# Reading a minibinder's interface with RimM

The target is ribosome maturation factor RimM: MTADRPVTLAAIAGAHGVRGEVRLKLFGEGAETLRAFSVFDAGDRKLTLKSVRPANQGAVAAFVEIADRSAAEALRGTLLTVPRSALPPLGPGEYYHHDLIGLPCVSTEGAPVGHVAAVDNFGAGDILEIEKPDGKRFMVPMTVTAVPTWDAETVTVNAAFIE

The starting design is a 92-residue minibinder: GYTLEDLEEIIRELEEVLREIRRYARKVYHRFRDDEDFIKRLRIAENFYRMIRKFVKAYREDPESRDEIFRYLKNTLKEFKKFLKFLEEEER

Computed backbone of the complex, before any changes:
């Protein structure tokens, strides 16, 4: 079972102004991605996003629970996280690496093959490293030809690519 | 679309680059044995020798897969050439 791990989206860098806004250091995509989430975990508490806008080297945000500069400054260094399960749905053909690791693999002919031991990337796309029951491993490219389907429970591998 | 001749040409290039990667990597391996990126790249290159025959079979038997396979091989060749250039520079 994979735990629903927090994903850090930003860190509060300090107060902005006197009305409770905070400066954010962003850990990935820009300020707009924060608008997709209404509530963030901030240590032991939750913060509800009122607004966010881009700023030099980050963003400026207002939260319902933060009303003045003193409250904003007290949060300096706090990480804003969301559960991984709250991330946007994946597009077609997309996946997270940790979702694949450990999954059983079956062939397109229905035979069990092994499990995904690792996901590597060398610059030309992801490669699955599959471990067979005897402990030997082989690699398949994460392409539609070699891996026609996968879901939360299994990865299907084209029999032609199995060693 | 891509032809069988296109495949044959890129396979020849891949095999040459992989042969050179193996040759140069053996000379510098001791210097990079603890470098995770180096070991990953070498492991992928060595395993790719075994994948070539599978790609050829799929390409011949499934014409609808040809565009995907050819583009994947072309991108792979580009990345292997970068790795070979690195190895050549470090061997000097």
């Amino acid at each position: 079972m994979t735990a629903d791990r927090p994903v850090t989206l930003a860190a509060i860098a300090g107060a902005h102004g006197v009305r409770g806004e905070v400066r954010l250091k962003l850990f990935g995509e820009g300020a707009e991605t924060l608008r997709a989430f209404s509530v963030f975990d901030a240590g032991d508490r939750k913060l509800t996003l009122k607004s966010v806008r881009p700023a030099n080297q980050g963003a400026v945000a207002a939260f319902v629970e933060i009303a003045d500069r003193s409250a904003a400054e007290a949060l300096r260094g706090t990480l804003l996280t969301v559960p991984r399960s709250a991330l946007p749905p994946l597009g077609p053909g997309e996946y997270y690496h940790h979702d694949l690791i450990g999954l059983p693999c079956v062939s397109t002919e229905g035979a069990p093959v092994g499990h995904v031991a690792a996901v590597d990337n060398f610059g030309a796309g992801d490669i699955l490293e599959i471990e067979k029951p005897d402990g030997k491993r082989f690699m398949v490219p994460m392409t539609v030809t070699a891996v026609p389907t996968w879901d939360a429970e299994t990865v299907t591998v084209n029999a032609a690519f199995i060693e | 679309g891509y032809t069988l001749e296109d495949l044959e040409e890129i396979i020849r290039e891949l095999e040459e680059v992989l042969r050179e990667i193996r040759r140069y990597a053996r000379k510098v391996y001791h210097r990079f044995r603890d470098d995770e990126d180096f070991i990953k790249r070498l492991r992928i290159a060595e395993n790719f020798y075994r994948m070539i025959r599978k790609f050829v079979k799929a390409y011949r038997e499934d014409p609808e897969s040809r565009d995907e396979i050819f583009r994947y091989l072309k991108n792979t060749l580009k990345e292997f050439k970068k790795f070979l250039k690195f190895l050549e520079e470090e061997e000097r």

The site on RimM combines nonpolar side chains (F122, I127, M139, P141, F161), acidic ones (D120, E129, E163) and a loop spanning T143 to T145. The binder meets it with helices 2 and 3.

All structures and effects on binding here are computational predictions, not measurements. Each candidate mutates the incumbent, the best binder so far, and is judged against it.

## Candidate 1

Problem: Is E68->D + E79->R harmful or helpful?

Solution: Harmful, the prediction suggests. On helix 3, the shorter D68 keeps the hydrogen bonds to target V144 and T145 but loses contact with T143. R79 stays against target F122 to A124 and adds a hydrogen bond to the F122 backbone. Either the shortening or the charge reversal could be responsible.

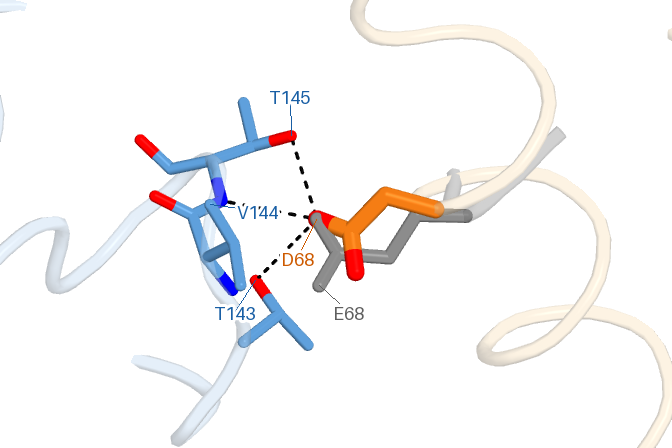
E68->D beside target T143, V144 and T145, with the old side chain gray, the new one orange and the target blue. Only one of the repeated predictions is pictured each time, with dashes for its possible hydrogen bonds; the text goes by what most predictions agree on, which may be fewer bonds.

## Candidate 2

Problem: Could you tell me whether R50->Y + F55->M is likely to hurt the interaction?

Solution: No, it probably stays the same. On helix 2, Y50 gives up a salt bridge and only grazes target E163, while M55 takes over the phenylalanine's contacts with target P141 and F161. Binder K54 loses its hydrogen bond to the F161 backbone. Both polar links seem dispensable, and the starting design remains the incumbent.

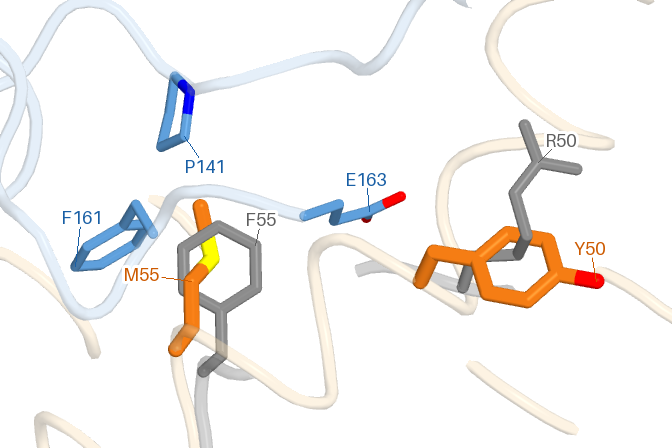
R50->Y + F55->M near target P141, F161 and E163, with the old binder overlaid on the new pose.

## Candidate 3

Problem: Briefly, how does K54->L + E79->F change binding?

Solution: It erodes predicted binding. Leucine still touches target F161 but cannot reproduce the lysine's backbone hydrogen bond there or its salt bridge to E163. F79 retains only target F122, dropping G123 and A124, and binder F80 loses F122. These two positions may prefer polar side chains, though their effects cannot be separated.

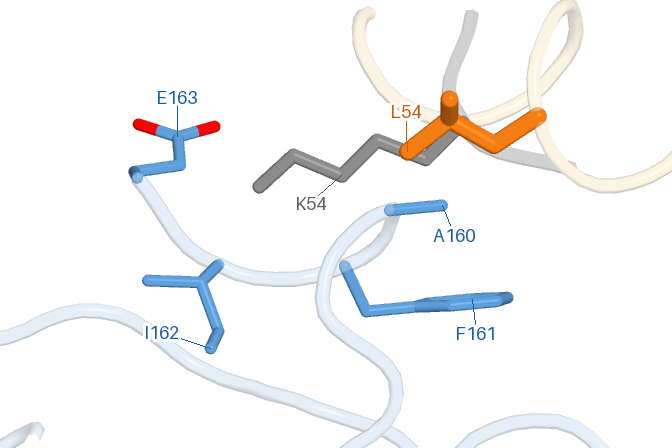
K54->L beside target A160, F161, I162 and E163.

## Candidate 4

Problem: Is binding impaired by R43->E + F55->D?

Solution: Yes, severely in the prediction, and the binder can no longer be placed reliably. R43 forms salt bridges with target D120 and E129, which would probably repel a glutamate. F55 lies against target P141 and F161, a nonpolar surface ill suited to aspartate. Either mutation could be the cause.

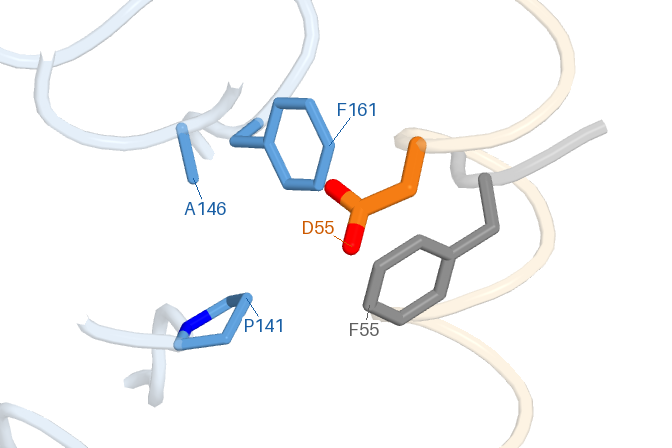
F55->D near target P141, A146 and F161, with the variant overlaid on the earlier pose.

## Candidate 5

Problem: Does E68->Q harm or help?

Solution: It is predicted to harm. Glutamine still touches target T143 and hydrogen-bonds to T145, but loses V144, including the backbone hydrogen bond. The two side chains are similar in size, so this loop may prefer a carboxylate, whose two oxygens can both accept hydrogen bonds.

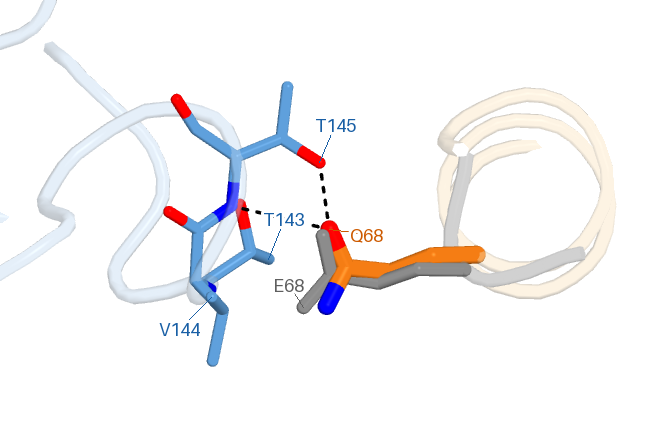
E68->Q beside target T143, V144 and T145.

## Candidate 6

Problem: Would you expect F55->Y to hurt the interaction?

Solution: No, it is expected to hold steady. The tyrosine ring meets target P141 and F161 as before. Nearby, binder K54 loses some contact with target F161 and E163, while binder M51 reaches E163. Position 55 seems to tolerate various large, mostly nonpolar side chains, and the incumbent keeps F55.

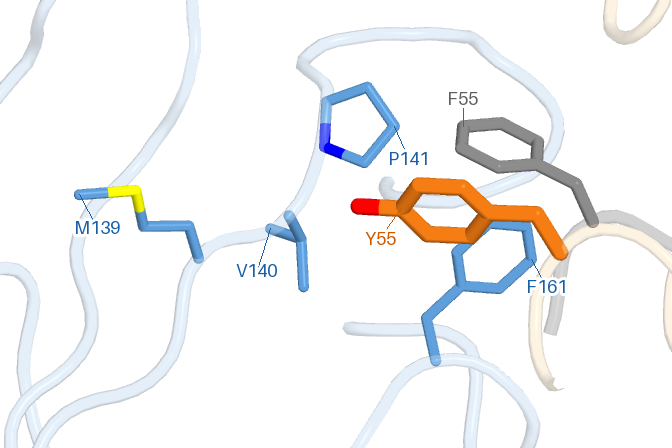
F55->Y beside target M139, V140, P141 and F161.

## Candidate 7

Problem: What does N75->S do to binding?

Solution: It leaves predicted binding about as is. N75, on helix 3, rests against target A124, whereas the smaller serine only brushes G123 and A124. That contact probably contributes little, and the mutation is not kept.

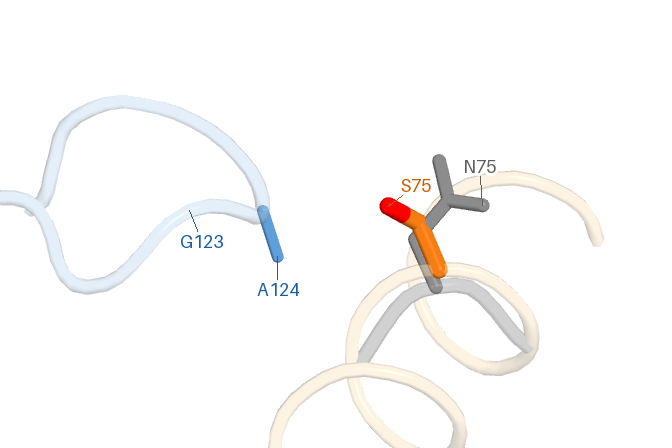
N75->S beside target G123 and A124.

## Candidate 8

Problem: Does E68->Q + F80->K impair binding?

Solution: Yes, predicted binding falls sharply. Q68 keeps a hydrogen bond to the target's V144 backbone but loses those to T145. K80 has no lasting contact where phenylalanine met target F122, and binder S65 and E79 lose contacts too. The drop exceeds that of E68->Q alone, suggesting that the nonpolar ring at 80 matters.

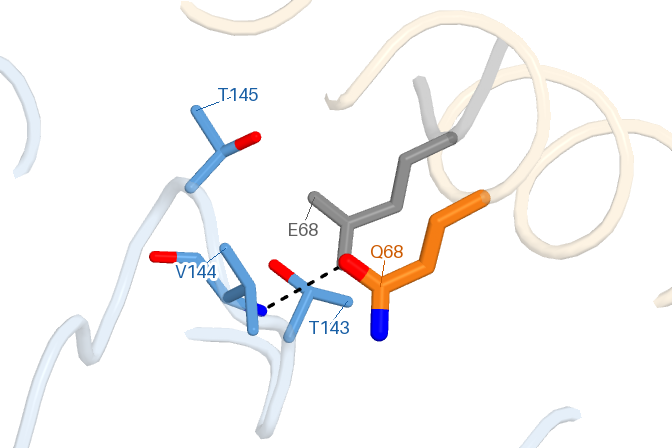
E68->Q against target T143, V144 and T145.

## Candidate 9

Problem: Is R43->M harmful or helpful?

Solution: Neither, by prediction. Methionine preserves the contact with target M139 while giving up the salt bridges to D120 and E129. Exposed salt bridges often add little because water competes for the charges, which may apply here. The incumbent keeps R43.

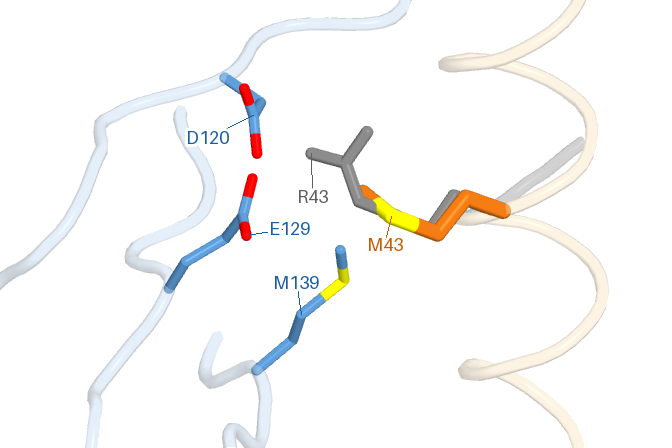
R43->M beside target D120, E129 and M139.

## Candidate 10

Problem: Could you say whether M51->I is likely to hurt the interaction?

Solution: No, it is actually predicted to help. This helix 2 position shifts its contact from target M139 to P141. Isoleucine is branched and less flexible, so it may fit against the proline ring with less loss of freedom. This candidate becomes the incumbent.

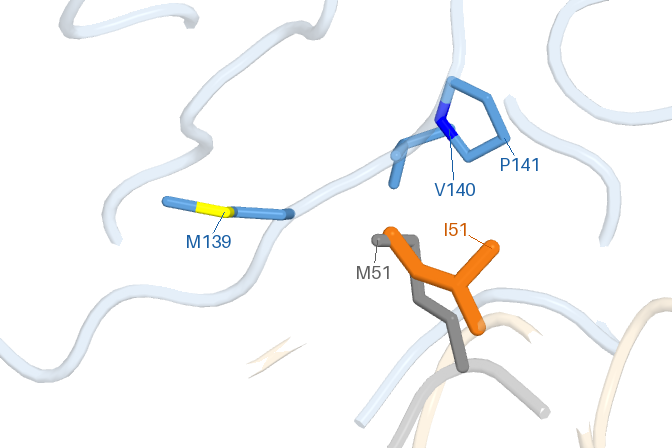
M51->I beside target M139, V140 and P141.

## Candidate 11

Problem: How does F48->I + E79->R change binding?

Solution: It weakens modelled binding. F48, on helix 2, only skims target F122, and isoleucine makes no stable target contact. R79 again hydrogen-bonds to the F122 backbone, while binder S65 loses target T145. The contacts offer no clear explanation. E79->R has now appeared in two weaker candidates, but never alone.

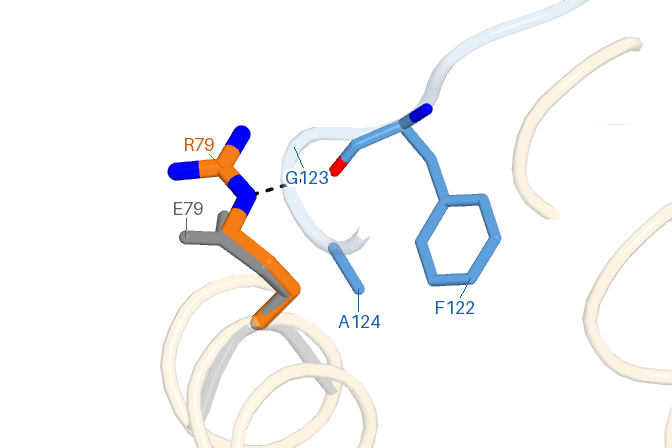
E79->R near target F122, G123 and A124, with the old binder overlaid on the new pose.

## Candidate 12

Problem: Is binding impaired by S65->Q + E68->D?

Solution: Not at all; it is predicted to be enhanced. On helix 3, the longer Q65 adds a hydrogen bond to target T145. D68 keeps its own bonds to T145, though it loses T143 and the V144 backbone bond. Binder F55 and I69 now reach T145, and binder K57 meets target A160. The pair may seat the loop more snugly, but neither mutation can take sole credit. Both join I51 in the new incumbent.

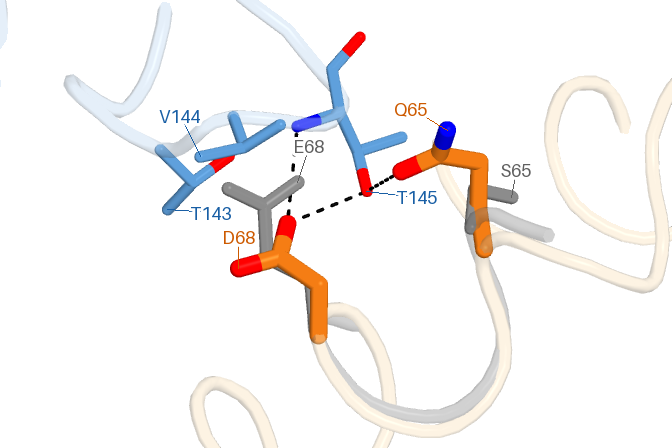
S65->Q + E68->D near target T143, V144 and T145, with the old binder overlaid on the new pose.

## Candidate 13

Problem: Does R41->K harm or help?

Solution: Neither, according to the prediction. In the incumbent, R41 on helix 2 lies against target F122 and hydrogen-bonds to its backbone. Lysine hardly reaches F122, so these contacts appear expendable. R41 stays.

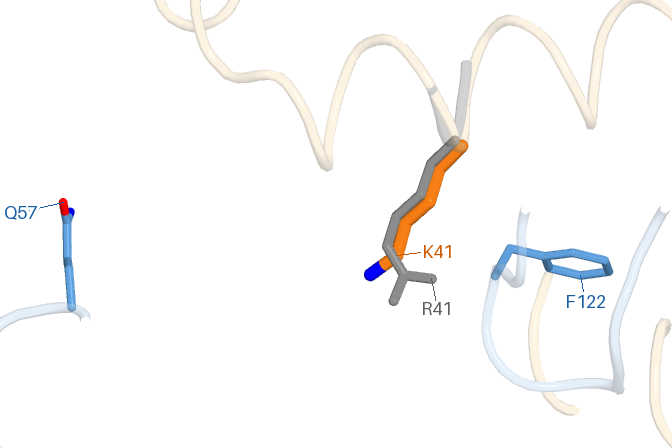
R41->K near target Q57 and F122.

## Candidate 14

Problem: Would you expect D68->S to hurt the interaction?

Solution: Yes, it likely does. Serine loses target V144 and the hydrogen bonds to T145, which it now only grazes. Binder K57 and A58 also lose target A160 and F161, although K54 gains a backbone hydrogen bond. As with glutamine, a neutral side chain seems a poor substitute for the carboxylate, so D68 stays.

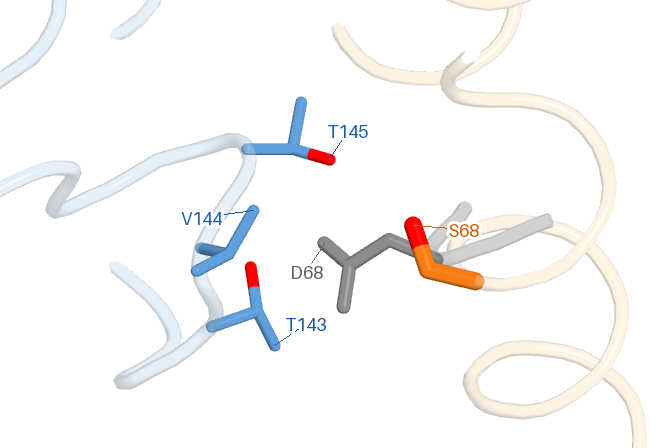
D68->S beside target T143, V144 and T145.

## Candidate 15

Problem: Briefly, what does I51->M + K82->L do to binding?

Solution: It greatly erodes predicted binding. M51 leaves target P141 for I127 and M139, while binder F55 loses target T145 and binder K57 loses A160. Position 82, on helix 3, has no consistent target contact as either residue. Undoing the helpful isoleucine probably contributes, but an indirect effect of L82 cannot be excluded.

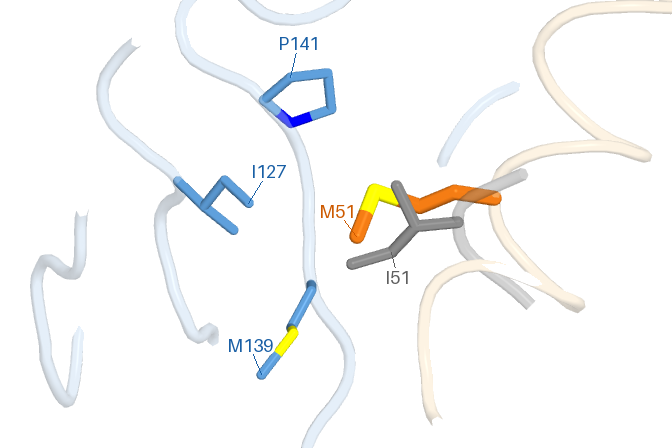
I51->M beside target I127, M139 and P141.

## The final design

Candidate 12 is the overall best. It carries M51->I + S65->Q + E68->D, and is predicted to bind far better than the starting design, with a confidently modelled interface.

Its sequence is: GYTLEDLEEIIRELEEVLREIRRYARKVYHRFRDDEDFIKRLRIAENFYRIIRKFVKAYREDPEQRDDIFRYLKNTLKEFKKFLKFLEEEER

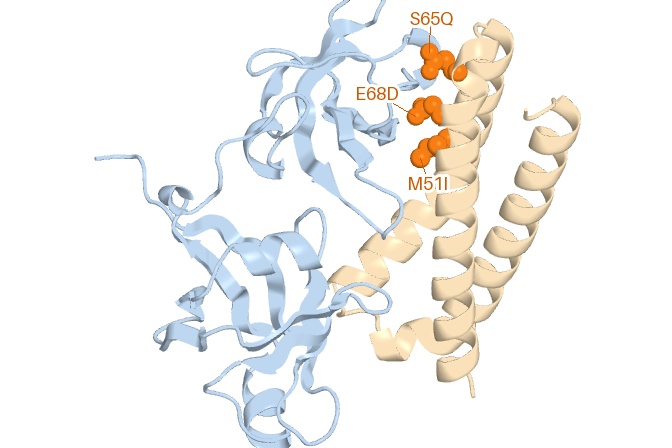
The final complex, with RimM pale blue, the binder pale orange and the side chains that differ from the start as orange spheres.

## What RimM wants from a binder

At the target's T143 to T145 loop, the predictions favor a carboxylate at binder position 68, best as aspartate paired with Q65. Glutamine and serine at 68 both fare worse.

Against target P141 and F161, they favor isoleucine over methionine at 51 and a large, mostly nonpolar residue at 55. Binder I44 and F80 supply nonpolar contact with target F122. Binder K54 and E79 seem worth keeping, though they are only ever changed alongside other mutations.

Binder positions 41, 43, 50 and 75 look more forgiving. The predictions argue against charges at nonpolar positions 55 and 80, and against an acid at 43 facing target D120 and E129, with the caution that each warning comes from a double mutation.